The target was the copper chaperone CopZ from Cytophagales.

Target sequence: MLMELLKFKTNLTSEENVATVTPMLDKKENISQWNVDTDDADHILSITGNDVDPQQVENLLQEAGFSAELLQVIGMGGSDL

Starting antibody Fv, numbered sequentially along each chain: VH: QVQLQESGPGLVKPSETLSLTCTVSGFPVSESKWHWVRQAPGKGLEWLGVIDYDGDTTYNTPFTSRLTISVDTSKNQFSLKLSSVTAADTAVYYCAREYQGYFDHWGQGTLVTVSS VL: EIVLTQSPDFQSVTPKEKVTITCRASQSLAKFLHWYQQKPDQSPKLLIKHASTLQSGIPSRFSGSGSGTDFTLTINSLEAEDAATYYCQQVSKGRSTFGQGTKLEIK

Every structure and binding outcome here came from a computed prediction, not a measurement.

For heavy Q100M, predicted binding was lower than for the starting design. Heavy Gln100, in CDR-H3, had rested against target Asn35 and hydrogen-bonded to the Val36 backbone. Methionine touched target Val18, Trp34, Asn35 and Val36 but lost the hydrogen bond, which apparently mattered more than the added packing. Glutamine stayed.

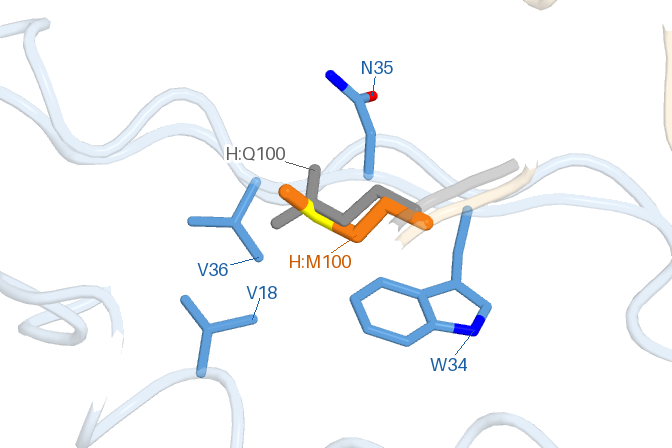
Heavy Q100M, with the old side chain in gray, the new one in orange, and target Val18, Trp34, Asn35 and Val36 in blue. Only one of the repeated predictions is pictured each time, with dashes for its possible hydrogen bonds; the text follows the consensus of the predictions, so the two can differ.

Swapping in heavy Q100N, light A30F and light S92F gave a stronger predicted binder. Heavy Asn100 kept the bond to the target Val36 backbone. In CDR-L1, light Ala30 had reached only target Met76, whereas phenylalanine also covered Leu5 and Thr48. In CDR-L3, light Phe92 added target Met3 and Ser32 to serine's contact with Gln33. Broader nonpolar contact may have helped, though no single mutation could be credited. All three were carried forward.

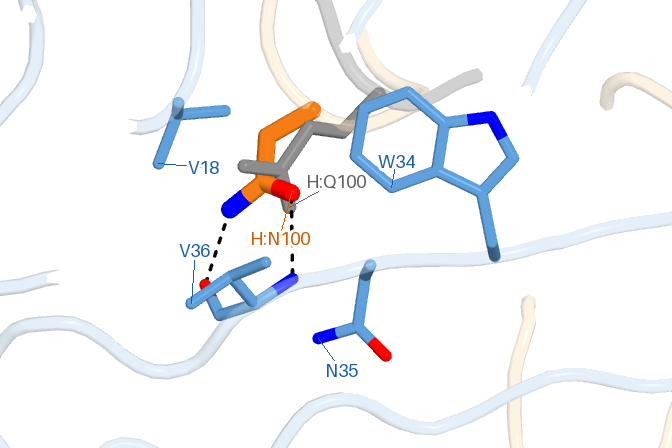
Heavy Q100N beside target Val18, Trp34, Asn35 and Val36.

Applied to the best design so far, heavy G101Q favored binding in the model. Glycine had made no lasting contact from this CDR-H3 position. Glutamine hydrogen-bonded to target Asp26 and lay against Trp34, probably filling unused space with a group suited to the acidic partner. The mutation was kept, although heavy Glu98 now sat near the like charge of target Asp26.

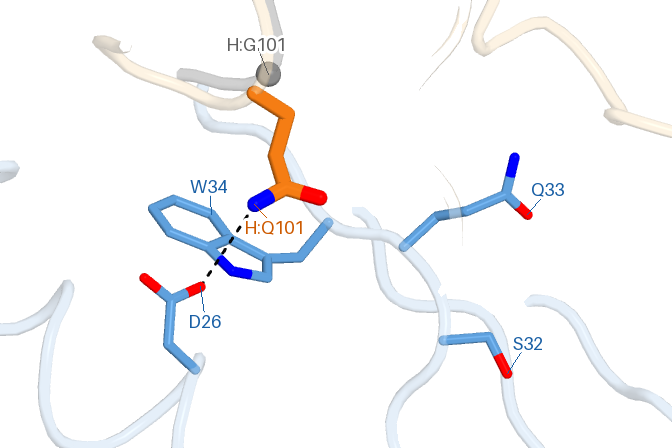
Heavy G101Q with target Asp26, Ser32, Gln33 and Trp34.

The predicted effect of heavy D56I, light L29W and light H50L was weaker binding. In CDR-H2, isoleucine removed the salt bridge from heavy Asp56 to target Lys27, and heavy Asp52 lost its bridge too. Light Trp29 lay against target Met3 and Gln33, without leucine's backbone hydrogen bond to Gln33. In CDR-L2, light Leu50 still touched target Asn35 but could not hydrogen-bond as histidine had. The polar losses may have outweighed new backbone bonds elsewhere, and the mutant was dropped.

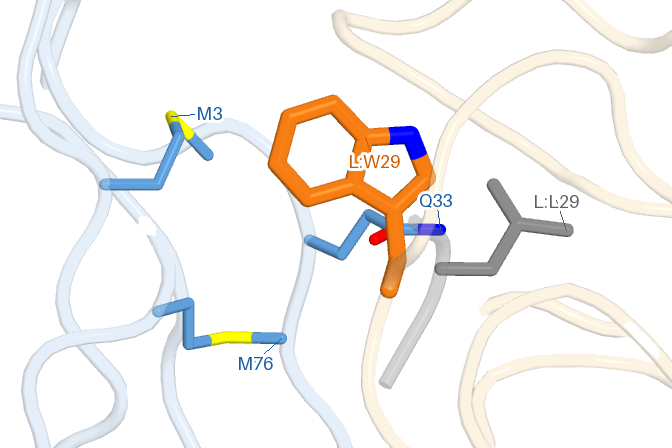
Light L29W with target Met3, Gln33 and Met76.

Introducing heavy D56K, light K31D and light F92N lowered the predicted affinity. Heavy Lys56 reversed the charge that had paired with target Lys27, and the bridges from heavy positions 52 and 56 again disappeared. Light position 31 had no persistent contact before or after. Light Asn92 retained target Ser32 and Gln33 but no longer reached the hydrophobic Met3. Either the charge or the packing loss could have contributed, and none of the mutations was kept.

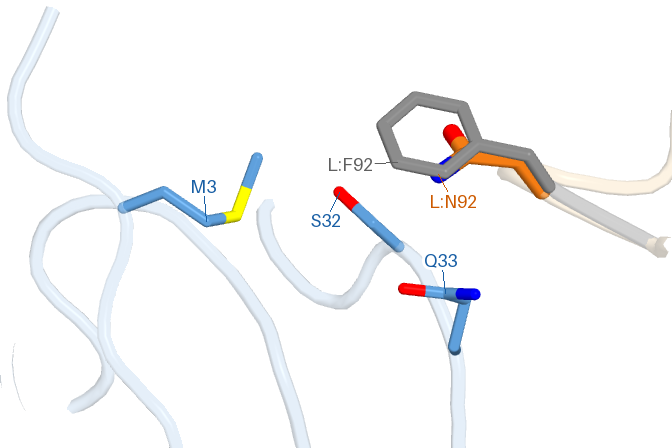
Light F92N beside target Met3, Ser32 and Gln33.

With light F32H applied, modelled binding was reduced. Light Phe32, in CDR-L1, had spread across the target's strands at Leu5, Gln33, Trp34, Asn35, Ser46 and Thr48. Histidine hydrogen-bonded to target Asn35 and Thr48 but gave up Leu5 and Ser46, while heavy Gln101 lost its bond to target Asp26. This surface seemed to prefer the larger, nonpolar ring, and phenylalanine remained.

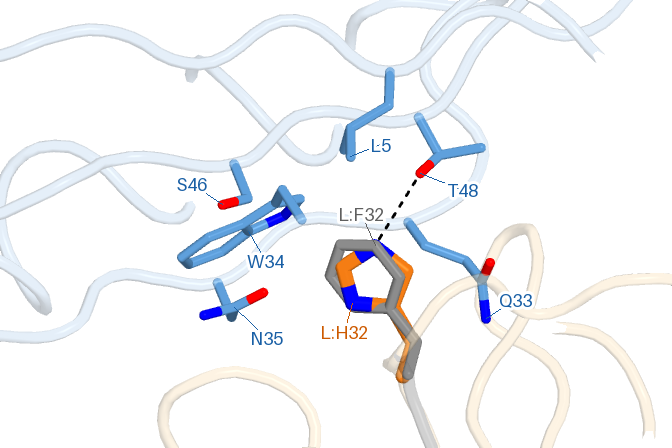
Light F32H among target Leu5, Gln33, Trp34, Asn35, Ser46 and Thr48.

For heavy D56Q, heavy Q101F and light F30M, computed binding was much lower. Heavy Gln56 lost the bridge to target Lys27. Heavy Phe101 lay along target Ser32, Gln33 and Trp34 but could not hydrogen-bond to Asp26. Light Met30 kept target Leu5 and Thr48 and touched Met76 instead of Met3. The binder also shifted, breaking the bridges from heavy Lys33 to target Asp26 and from heavy Asp52 and Asp54 to target Lys27. Losing this charged network probably drove the decline, and the mutant was discarded.

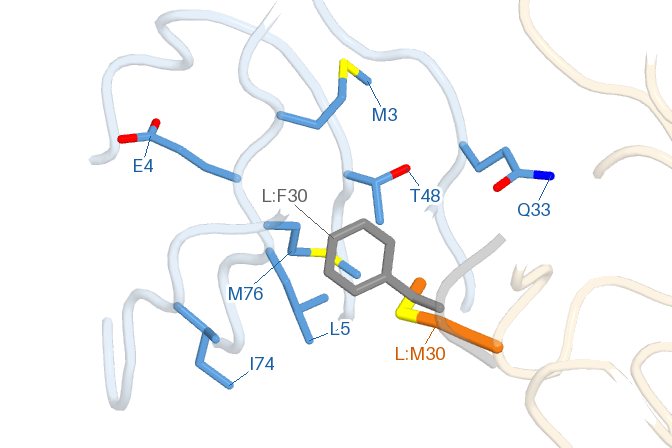
Light F30M with target residues including Met3, Leu5, Thr48 and Met76.

Swapping in heavy Y102R left the design a stronger binder in the prediction. Tyrosine at this CDR-H3 position had not engaged the target consistently. Arginine hydrogen-bonded to target Asn35, while heavy Asn100 stopped packing against that residue. The long, flexible side chain presumably brought a donor where the rigid ring could not. The mutation was carried forward.

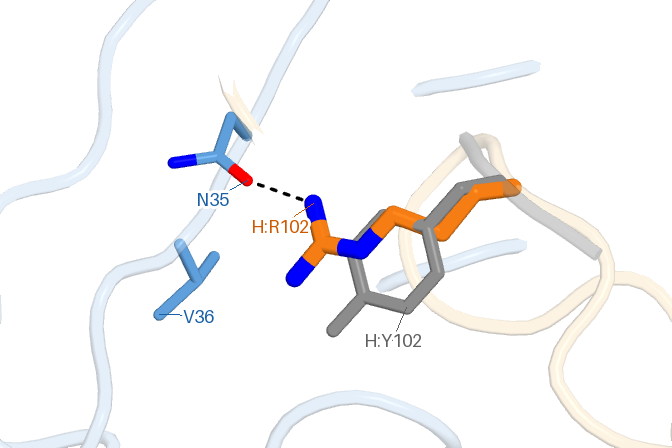
Heavy Y102R beside target Asn35 and Val36.

Applied to the best design so far, heavy R97K was predicted to be binding-neutral. Arginine, at the base of CDR-H3, had formed a salt bridge with target Glu15 that the shorter lysine did not maintain. However, heavy Asp104 was also no longer close to that glutamate, so reduced repulsion may have offset the lost attraction. Arginine stayed.

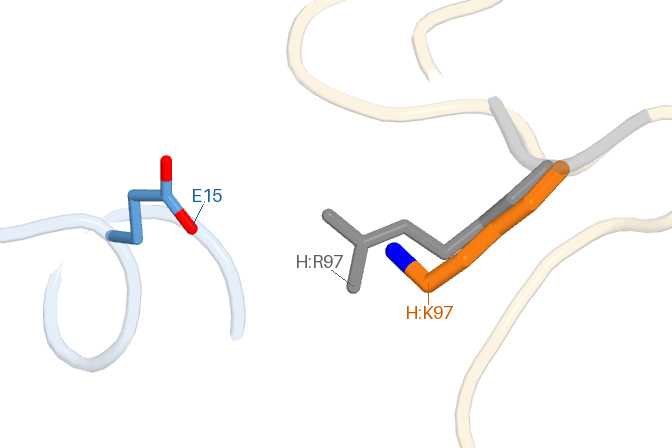
Heavy R97K with target Glu15.

The expected effect of heavy N100M, light S28M and light F92S was that binding weakened. Methionine at heavy position 100 again sacrificed the bond to the target Val36 backbone. In CDR-L1, light Ser28 had grazed target Met76, whereas methionine met Gly77. Light Ser92 gave up target Met3 and Ser32. Heavy Gln101 traded its bond to target Asp26 for bonds to the target backbone, and heavy Lys33 and Arg97 lost their salt bridges. No single cause could be separated, and the mutant was set aside.

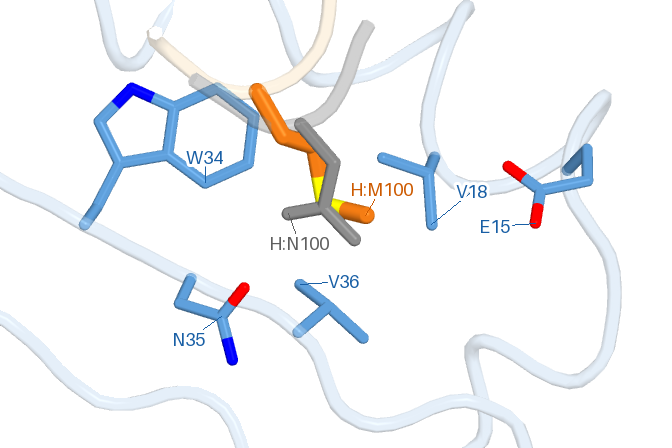
Heavy N100M with target Glu15, Val18, Trp34, Asn35 and Val36.

Introducing light S28D kept the computed affinity about the same. Aspartate sat more fully against target Met76 than serine had, while light Leu29 lost its backbone bond to target Gln33. A carboxylate probably had little to gain beside a nonpolar methionine. Serine was retained.

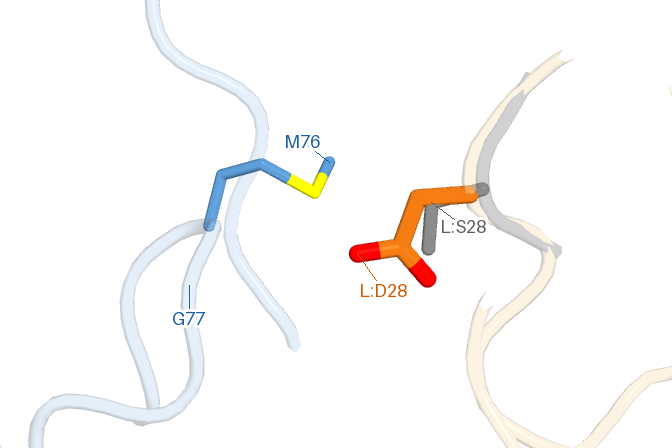
Light S28D near target Met76 and Gly77.

With heavy Q101R applied, predicted binding was reduced. Arginine turned glutamine's hydrogen bond with target Asp26 into a salt bridge, kept Trp34 and added a bond to the Ser32 backbone. These local contacts did not explain the decline. The cost may have lain elsewhere, since light Leu29 lost its bond to target Gln33 and light Phe92 lost target Met3. Glutamine remained.

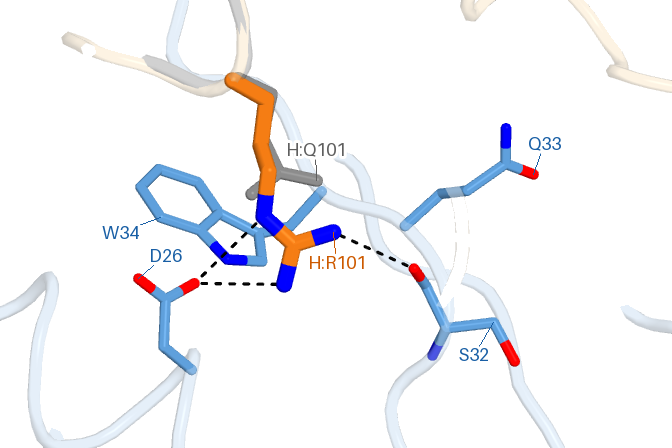
Heavy Q101R with target Asp26, Ser32, Gln33 and Trp34.

For heavy R102I, light L29F and light F30L, modelled binding was far lower. Heavy Ile102 lost the hydrogen bond to target Asn35. Light Phe29 only brushed target Gln33, where the leucine backbone had formed a hydrogen bond. Light Leu30 held none of phenylalanine's contacts with target Met3, Leu5, Thr48 and Met76, and light Phe32 also lost target Leu5. The combined polar and hydrophobic losses likely explained the large drop, and the mutant was rejected.

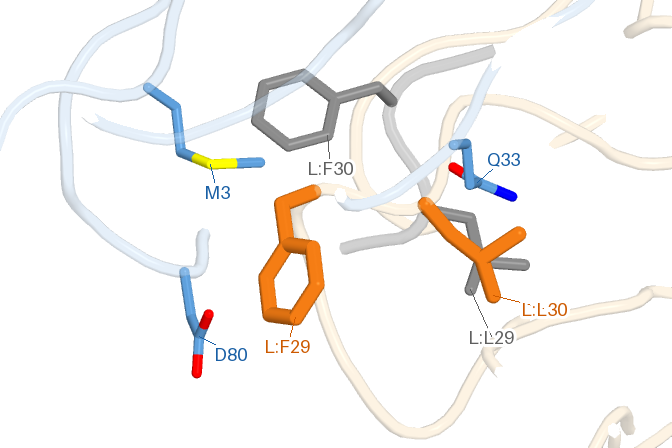
Light F30L and L29F, with the old binder overlaid on the new pose, beside target Met3, Gln33 and Asp80.

Swapping in light V91N gave an about equally good predicted binder. Valine in CDR-L3 had only skimmed target Ser32 and Gln33, and asparagine skimmed Ser32 alone. With so little contact, the change in polarity seemed not to matter. Valine stayed.

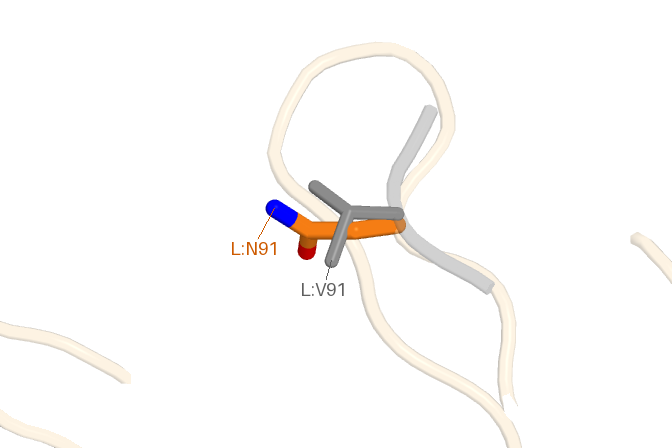
Light V91N, with no target residue near enough to be drawn.

Applied to the best design so far, heavy Y53F was neutral for computed binding. Both rings rested against the helical target residues Thr22 and Pro23 from CDR-H2, but only tyrosine hydrogen-bonded to Asp26. The hydroxyl appeared dispensable, perhaps because that aspartate had other partners. Tyrosine was retained.

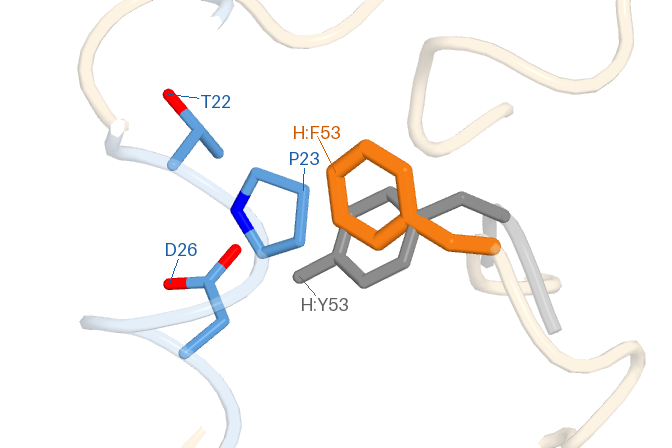
Heavy Y53F beside target Thr22, Pro23 and Asp26.

The best design overall carried heavy Q100N, G101Q and Y102R with light A30F and S92F. It was predicted to bind far better than the starting design, and its interface was modelled with confidence.

Final sequence: VH: QVQLQESGPGLVKPSETLSLTCTVSGFPVSESKWHWVRQAPGKGLEWLGVIDYDGDTTYNTPFTSRLTISVDTSKNQFSLKLSSVTAADTAVYYCAREYNQRFDHWGQGTLVTVSS VL: EIVLTQSPDFQSVTPKEKVTITCRASQSLFKFLHWYQQKPDQSPKLLIKHASTLQSGIPSRFSGSGSGTDFTLTINSLEAEDAATYYCQQVFKGRSTFGQGTKLEIK

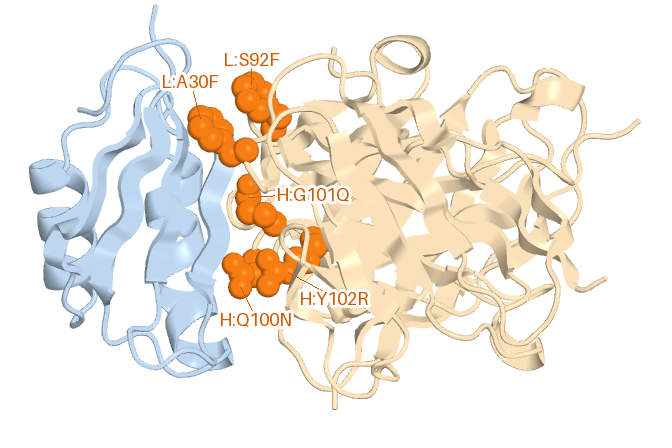
The whole final complex, with the target in pale blue, the binder in pale orange and the side chains changed from the start as orange spheres.

Against CopZ, the predictions favored aromatic coverage from the light chain and polar contacts from the heavy chain. Phenylalanines at light positions 30, 32 and 92 covered the surface around target Met3, Leu5, Gln33 and Thr48, though only position 32 was tested alone. In CDR-H3, the models preferred an amide at heavy position 100 for the target Val36 backbone, glutamine at heavy 101 for target Asp26 and Trp34, and arginine at heavy 102 for target Asn35. The better designs also kept heavy Lys33 opposite target Asp26, CDR-H2 aspartates near target Lys27, and a ring at heavy position 53.

The predictions argued against methionine at heavy position 100, arginine at heavy 101 and histidine at light 32, even though each made new contacts. On the less direct evidence of combined mutations, they also disfavored removing heavy Asp56, enlarging light Leu29, or replacing light Phe30 or Phe92 with smaller, nonaromatic side chains.